# Greasy Ridges and Scattered Charges: A Two-Helix Binder on a GINS Family Protein

The target is a DNA replication complex GINS family protein from Candidatus Jordarchaeia archaeon. Its binding site poses a mixed chemical problem: leucines and tryptophans that favor nonpolar partners lie among arginines, lysines and glutamates that demand attention to charge. The binder is a small protein with two helices joined by a loop.

Target sequence: MESGGGSVFGVQFDVSRYLLRFENSPVKVIVVKDHPKIEVGKRSIGPFVEGREMSLRFWEAAELVQSGIVKYKEEIKFDVSGLYKQAWSESNKPQLQQIDPNFYQKLRMYYSDPIVEDSEKRRVEGLVTDLVSQRLSKILKIALRGGSRSEMTKNMTEEEKWLYDRLNSLLRSWEEGLRTFKREAD

Starting binder, the first template: MSEEEKESLIRALEALQDEVTEEFDALRKENGDGFNEKAIDRDEKFLISAIQIAIDSVRSMPN

In silico complex, binder last:
């Protein structure tokens, strides 16, 4: 194992690959208001014709939904009772529970949707914070144990697998550093 | 895990938070004033918070 540039224990961190994977994921939208084409970085999207279905990159869709030009084609609902049950199950069982593989993408779409009332978003935030906190604590414990990646990550979303890989790499480098330090101190 | 081992791991996790900030700052510099600035800020905040939860979990571990 070789150390990566800039990290304390040689852990290599590739934020650009993570960001590009999720932000560029395609999302289907329906145009709700006519609008001329828009320049988005190095490319152009539109023109937007009311009623037309389009496929946009996730970050484009989120901004245009916020601006009232498009809406997500699929309705996004968070059943508060369902979130309570999910969070309870996660809190009360020691293993990482199964979860919607698209949980984090749906959550981002939900928070970006202006149709959802701010008071509802705040209530859901509390439930989601509890759920995510329990899951991340379990993911850290899984990474500390180590093991085959496929077995260790089977109930994780892609976002969680990405985080697990970084934690696992950091922890293995940290353990190696401890072994070297202890030998030198002897 | 001893207190010394916890402290060492927490420092490594804090260094990882610093790397996240540096990487996102580099990403912003390379992308300029792009339409996706809010998405970049949101992703950075999520990752910093996730690492903070890991730090808090280490602090709660028994010795």
């Amino acid at each position: 194992m070789e150390s990566g540039g800039g990290s304390v224990f040689g852990v290599q961190f590739d934020v650009s690959r993570y960001l590009l994977r999720f932000e560029n994921s395609p999302v289907k939208v329906i145009v709700v208001k006519d609008h001329p084409k828009i320049e988005v970085g190095k490319r152009s999207i539109g023109p937007f014709v009311e009623g037309r279905e389009m496929s946009l990159r996730f970050w484009e869709a989120a901004e245009l939904v916020q601006s009232g030009i498009v809406k997500y084609k699929e309705e996004i609902k968070f059943d508060v009772s369902g979130l309570y049950k999910q969070a309870w199950s996660e809190s009360n069982k020691p293993q990482l529970q199964q979860i919607d593989p698209n949980f984090y993408q749906k959550l981002r779409m939900y928070y970006s949707d202006p149709i959802v009332e701010d008071s509802e978003k705040r209530r859901v935030e509390g439930l989601v914070t509890d759920l995510v906190s329990q899951r991340l604590s379990k993911i850290l414990k899984i990474a500390l144990r180590g093991g085959s990646r496929s077995e260790m990550t089977k109930n994780m979303t892609e976002e969680e697998k990405w985080l697990y890989d970084r934690l696992n790499s950091l922890l293995r480098s940290w353990e190696e550093g401890l072994r070297t330090f202890k030998r030198e101190a002897d | 895990m001893s207190e010394e081992e916890k402290e060492s791991l927490i420092r490594a996790l804090e260094a990882l938070q610093d790397e996240v900030t540096e990487e996102f700052d580099a990403l912003r510099k390379e992308n300029g004033d792009g339409f996706n600035e809010k998405a970049i800020d949101r992703d950075e905040k999520f990752l910093i918070s996730a690492i903070q939860i890991a730090i808090d979990s280490v602090r709660s571990m028994p010795n």

Structures and outcomes alike are computed, not measured; the effect of each mutation is inferred from how favorably a structure prediction model judges the interface. Each trial is compared with the template, the best design so far, which changes only when a trial improves on it.

## Helix 1 and the loop beside Trp59

Trial 1 combines E19Y in helix 1 with F35T in the loop. In silico, the pair should sharply lower affinity for the target. In the template, binder Glu19 rests against target Ser7, while Phe35 only grazes target Trp59. With both mutations the model finds no placement it trusts, so no new contacts can be read. One possible factor is the bulk of tyrosine at position 19, but the trial cannot separate the two changes. The template stays.

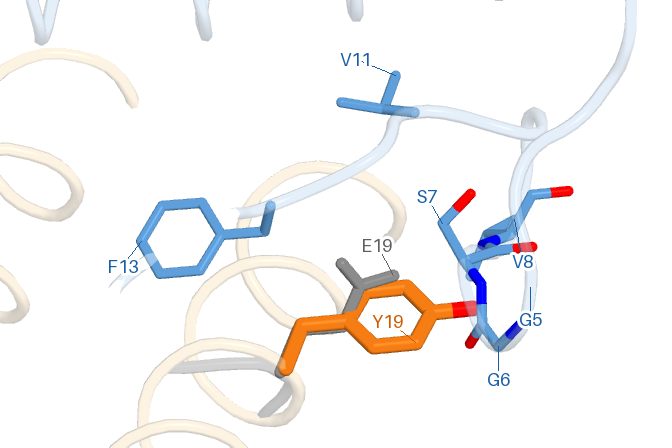
Binder mutation E19Y near target Ser7, Val8 and Phe13, with the old side chain gray, the new one orange and target residues blue. Throughout, dashed lines are the polar contacts of just the one model drawn; the description keeps to bonds found in a majority of the models.

Trial 2 makes three mutations in helix 1: L13V, L16N and V20Y. Relative to the template, they are predicted to weaken the association severely. Leu16 packs against target Phe13 and Leu170, Val20 also meets Phe13, and Leu13 lightly touches Leu167 and Leu170. The mutant's pose is too uncertain to interpret. Polar asparagine probably suits the nonpolar surroundings of position 16 poorly, though its share of the loss is unknown. The template is unchanged.

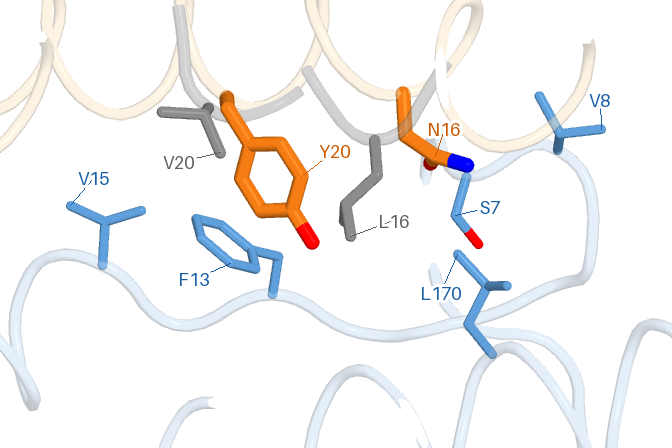
Binder mutations V20Y and L16N near target Phe13, Val15 and Leu170.

Trial 3 brings F35V and N36S in the loop together with S57T in helix 2. Predicted binding of this binder to the target, given these mutations, rises strongly. Phe35 and Asn36 merely brushed target Trp59; now Val35 packs on Glu23 and Trp59, and Ser36 packs on Trp59 and hydrogen-bonds to Glu63. Thr57 keeps the hydrogen bond to target Ser137 and adds packing on Ser137, Leu140 and Lys141. Nearby, binder Asp33 gains hydrogen bonds to Asn24 and, through its backbone, to Arg57. The fuller contacts plausibly account for the gain jointly. All three mutations enter the template.

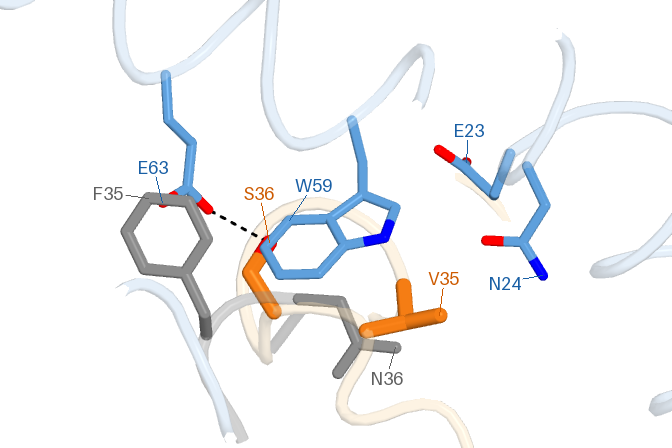
Binder mutations F35V and N36S beside target Glu23, Asn24, Trp59 and Glu63.

## Both helices against the aromatic residues

Trial 4 tests L9K and A12D in helix 1. Per the model, binding relative to the template moves steeply downward. Leu9 packs on target Leu171 and Trp174, and Ala12 on Phe9. No reliable pose emerges for the mutant. Both mutations place a charge against largely nonpolar neighbors, a likely cost. The template stays.

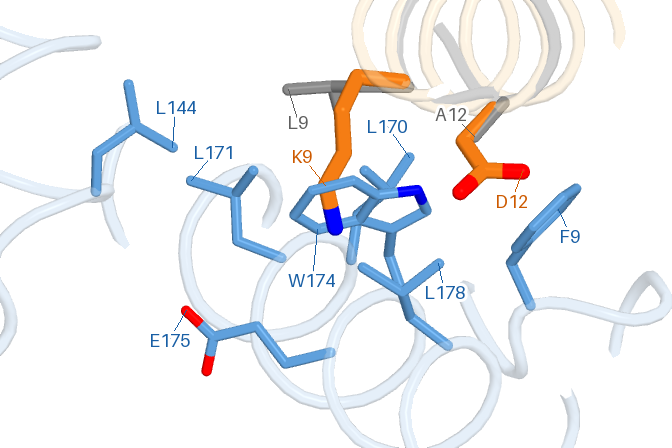
Binder mutations L9K and A12D near target Phe9, Leu170, Leu171 and Trp174.

Trial 5 joins N31H at the end of helix 1 with A39T and L47V in helix 2. In silico, the set should greatly lower affinity for the target. The backbone hydrogen bond from position 31 to target Lys42 disappears. Thr39 gains packing on Glu23, while Val47 touches Tyr18 instead of Trp162. In the loop, Asp33 loses its hydrogen bonds to Asn24 and Arg57, and Val35 leaves Trp59. The scattered losses probably outweigh the one new contact at position 39. None of these mutations is kept.

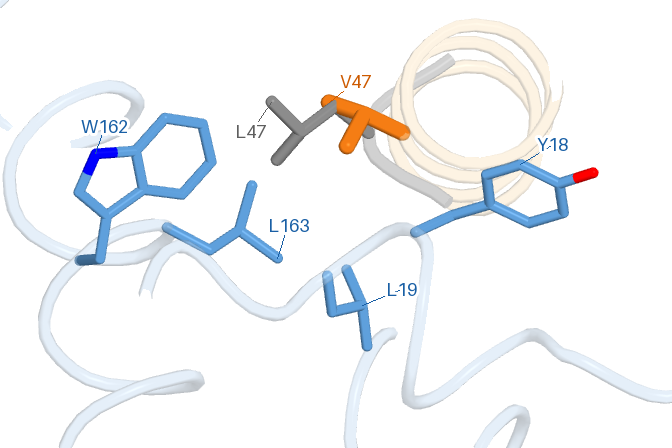
Binder mutation L47V near target Tyr18, Leu19, Trp162 and Leu163.

Trial 6 changes E19R in helix 1 and K38L and A39R in helix 2. Relative to the template, the trio is predicted to weaken the association severely. The Glu19 side chain hydrogen-bonds to the backbone of target Ser7; Lys38 grazes Gln66, and Ala39 grazes Glu23 and Trp59. The mutant has no dependable pose. Charge alone offers no easy answer, since Arg39 would sit near an acidic target residue, and the contacts leave the result unexplained. The template carries on.

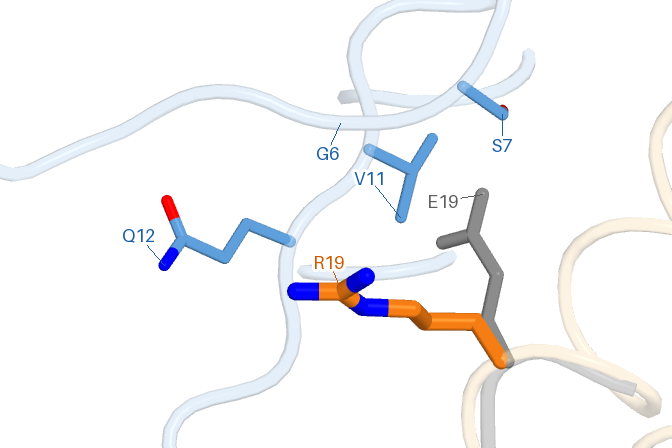
Binder mutation E19R near target Gly6, Ser7, Val11 and Gln12.

## The loop and the Asp43 site

Trial 7 places two alanines in the loop, G32A and S36A. Predicted binding of this binder to the target, given both, drops plainly. Ala36 still packs on target Trp59 but cannot make serine's side-chain hydrogen bond to Glu63. Asp33 also loses its bonds to Asn24 and Arg57. Against this, Lys38 gains a salt bridge with Glu63, Phe24 packs on Leu19, and Val35 on Val40. The missing hydrogen bonds may matter more than these gains. The template remains.

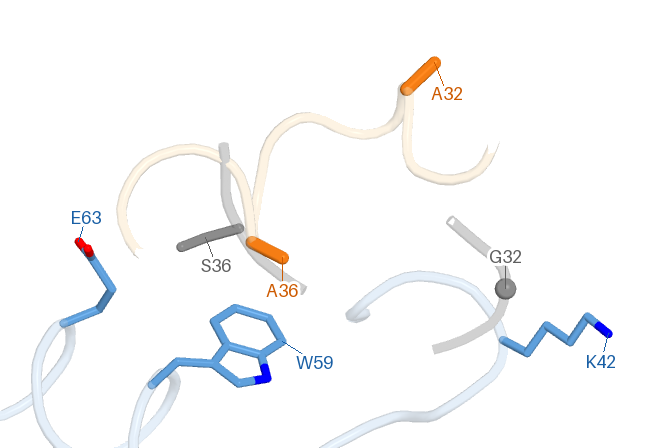
Binder mutations S36A and G32A near target Lys42, Trp59 and Glu63.

Trial 8 combines G34P in the loop with D43K and T57V in helix 2. Per the model, binding relative to the template moves sharply downward. Asp43 forms a salt bridge with target Arg108, although target Glu23 is also close; Thr57 hydrogen-bonds to Ser137; Gly34 has only light contacts. The mutant's placement is unresolved. Lysine cannot replace aspartate's attraction to Arg108, a probable but not isolated cost. The template stands.

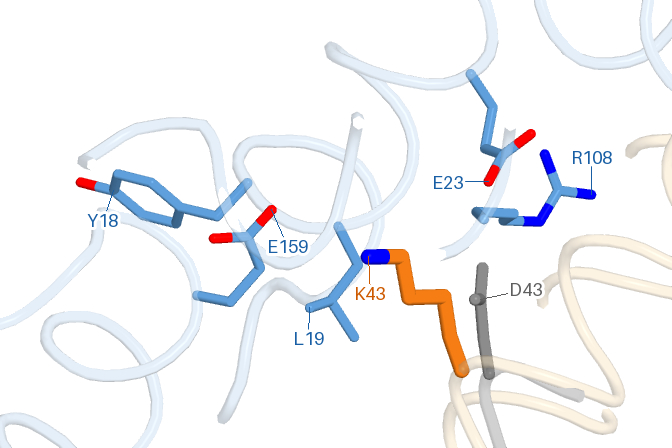
Binder mutation D43K near target Tyr18, Glu23, Arg108 and Glu159.

Trial 9 pairs D33K in the loop with D43R and F46V in helix 2. In silico, the three mutations should strongly lower affinity for the target. They remove the acidic partners of target Asn24 and Arg108, and exchange the Phe46 ring that packs on Tyr104 for a smaller side chain. Again the model commits to no pose. Arginine at position 43 would probably repel Arg108, but the other two changes may contribute. Nothing is carried forward.

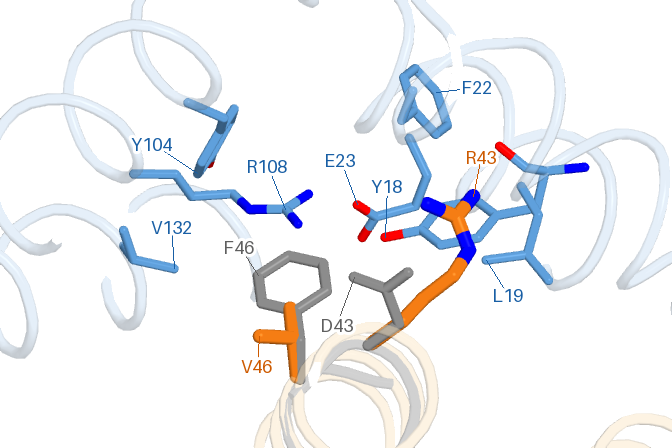
Binder mutations D43R and F46V near target Glu23, Tyr104, Arg108 and Val132.

## Helix 1 and the loop together

Trial 10 introduces V20I in helix 1 and G34D in the loop. Relative to the template, the pair is predicted to strengthen the association clearly. Ile20 gives up packing on target Phe13 and only skims Arg166. The backbone of Asp34 hydrogen-bonds to Arg57 and Trp59, while Asp33 loses its own bonds to Asn24 and Arg57. Elsewhere, binder Glu19 and Glu23 both form salt bridges with Arg166, Ala12 packs on Leu170, and Leu16 leaves Phe13. The new salt bridges are a reasonable explanation, though neither mutation can claim them alone. Both join the template.

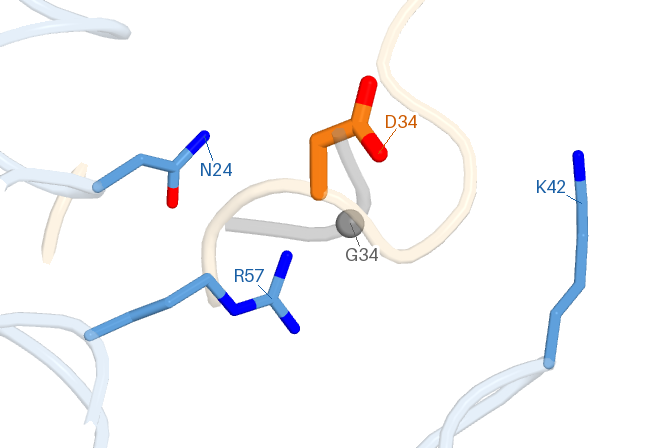
Binder mutation G34D near target Asn24, Lys42 and Arg57.

Trial 11 applies E19Q in helix 1, D33E in the loop and A39D in helix 2. Predicted binding of this binder to the target, given these mutations, drops heavily. The pose shifts. Uncharged Gln19 loses the salt bridge with Arg166 and just reaches Val11; Glu33 loses Asp33's packing on Gly41; Asp39 lies near target Glu23, like charge beside like. Binder Glu23 also releases Arg166, and Asp34 loses its backbone hydrogen bonds. Weaker charge pairing is a likely contributor. The template is retained.

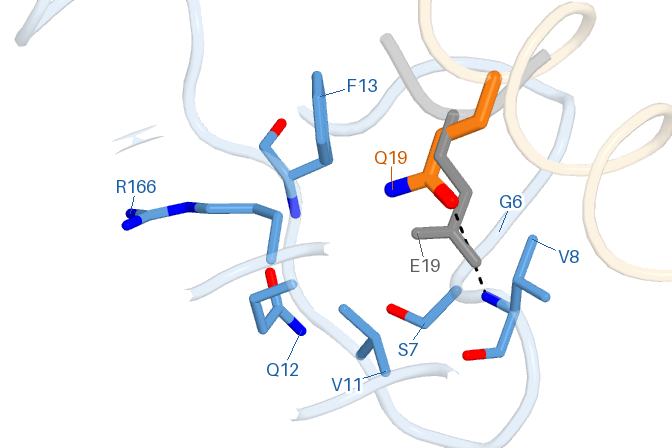
Binder mutation E19Q near target Ser7, Val11, Phe13 and Arg166.

Trial 12 alters helix 1 alone, with E5R, L16M and E23M. Per the model, binding relative to the template moves far downward. Met16 packs more widely than leucine, reaching target Phe13, Arg166, Leu167 and Leu170. However, the salt bridges from Glu5 to Lys182 and from binder Glu19 and Glu23 to Arg166 all vanish. Losing these charge pairs probably outweighs the added packing. The mutations are set aside.

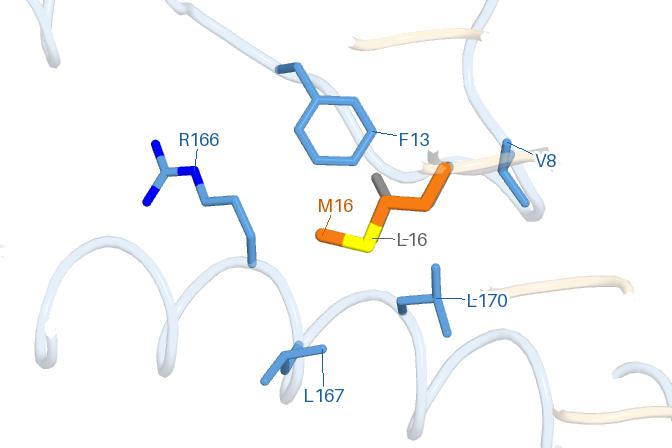
Binder mutation L16M near target Phe13, Arg166, Leu167 and Leu170.

## Helix 2 and its neighbors

Trial 13 joins D34E in the loop with R42Y and I53T in helix 2. In silico, the set should plainly lower affinity for the target. Glu34 keeps the backbone hydrogen bonds to Arg57 and Trp59 and adds a salt bridge with Arg57. Tyr42 still packs on Arg108 but loses arginine's salt bridge with target Glu23. Thr53 touches the same residues as Ile53, Ser133 and Leu136. The lost charge pair at position 42 may explain part of the decline. The template holds.

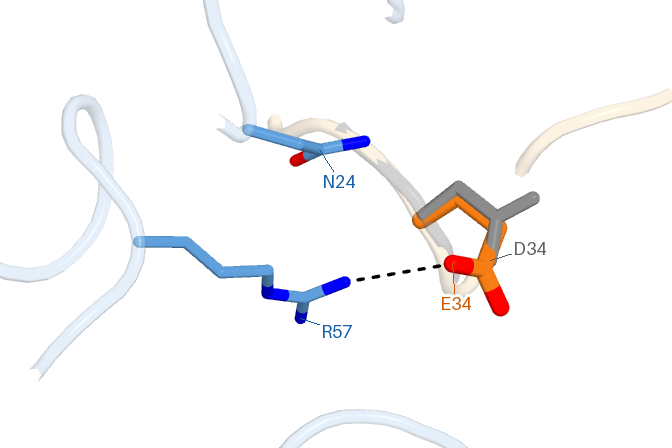
Binder mutation D34E near target Asn24 and Arg57.

Trial 14 combines E19D in helix 1 with A39V and L47A in helix 2. Relative to the template, the trio is predicted to weaken the association greatly. Asp19 trades the salt bridge with target Arg166 for packing on Gly6 and Val8 and side-chain hydrogen bonds to the backbone of Ser7 and Val8. Val39 gains packing on Glu23, and Ala47 still meets Trp162. Ser36 loses its hydrogen bond to Glu63. Alanine offers Trp162 less nonpolar surface than leucine, one plausible cost among several. The template persists.

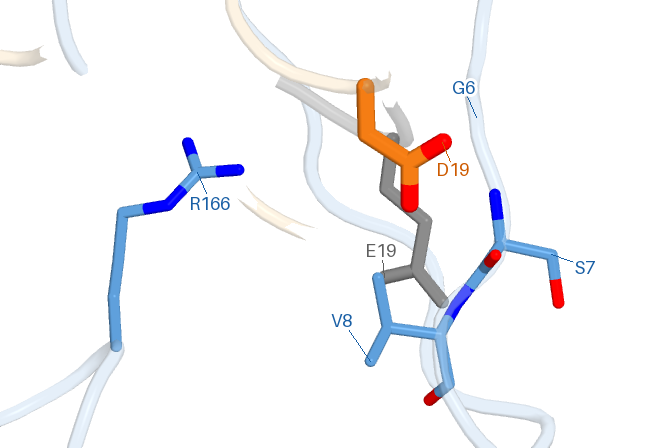
Binder mutation E19D near target Gly6, Ser7, Val8 and Arg166.

Trial 15 changes A12V in helix 1 and I53N and V58G in helix 2. Predicted binding of this binder to the target, given all three, drops severely. Ala12 packs on target Leu170, Ile53 on Ser133 and Leu136, and Val58 lightly touches Leu140. The mutant yields no trustworthy pose. Polar asparagine is probably a poor replacement for isoleucine beside Leu136, but the trial does not isolate it. The template is unchanged.

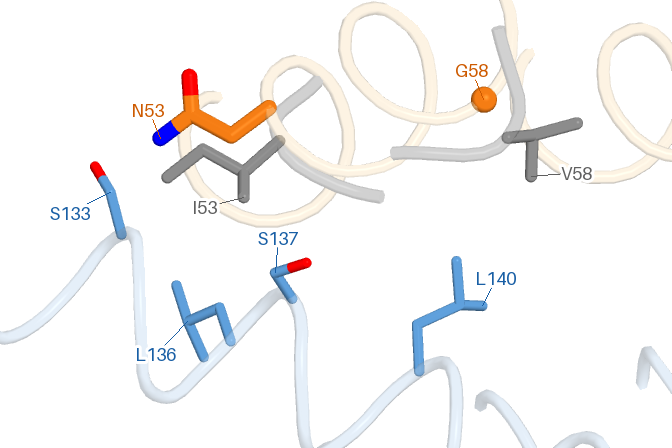
Binder mutations I53N and V58G near target Ser133, Leu136, Ser137 and Leu140.

The best design is therefore the template set in trial 10, carrying V20I, G34D, F35V, N36S and S57T. It is predicted to bind far better than the starting binder.

Final binder: MSEEEKESLIRALEALQDEITEEFDALRKENGDDVSEKAIDRDEKFLISAIQIAIDTVRSMPN

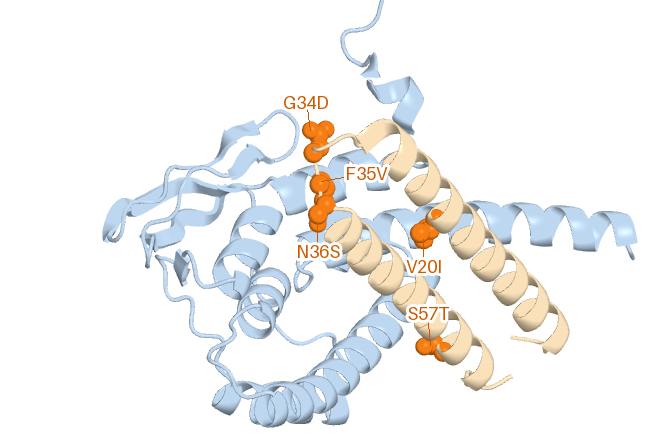
The whole final complex, with the target pale blue, the binder pale orange and the side chains that differ from the start shown as orange spheres.

## What this target wants from a binder

The predictions favor a nonpolar stripe on helix 1: Leu9, Leu13 and Leu16 facing target Leu170, Leu171 and Trp174, with small Ala12 among them. Beside it, acidic side chains at positions 5, 19 and 23 suit target Lys182 and Arg166. All four replacements tried at Glu19 sit in trials that fail badly, but always with other mutations.

In the loop, the favored set is Asp34, Val35 and Ser36. Asp34 contributes through its backbone, and Ser36 through both packing on Trp59 and a hydrogen bond to Glu63.

On helix 2, the predictions favor Arg42 near target Glu23, Asp43 near Arg108, Phe46 on Tyr104, and Leu47 on Trp162. Farther along, Ile53 supplies nonpolar packing, while Thr57 combines packing with a hydrogen bond to Ser137.

The patterns to avoid are charge in the nonpolar stripe, basic residues at position 43, and loss of the acidic partners of Arg166. Changes at Ala39 also look risky, though never tested alone. Extra contacts are no guarantee: Met16 and Glu34 both gain them in trials that decline. Because most mutations came in groups, these are leanings for single positions, not proofs.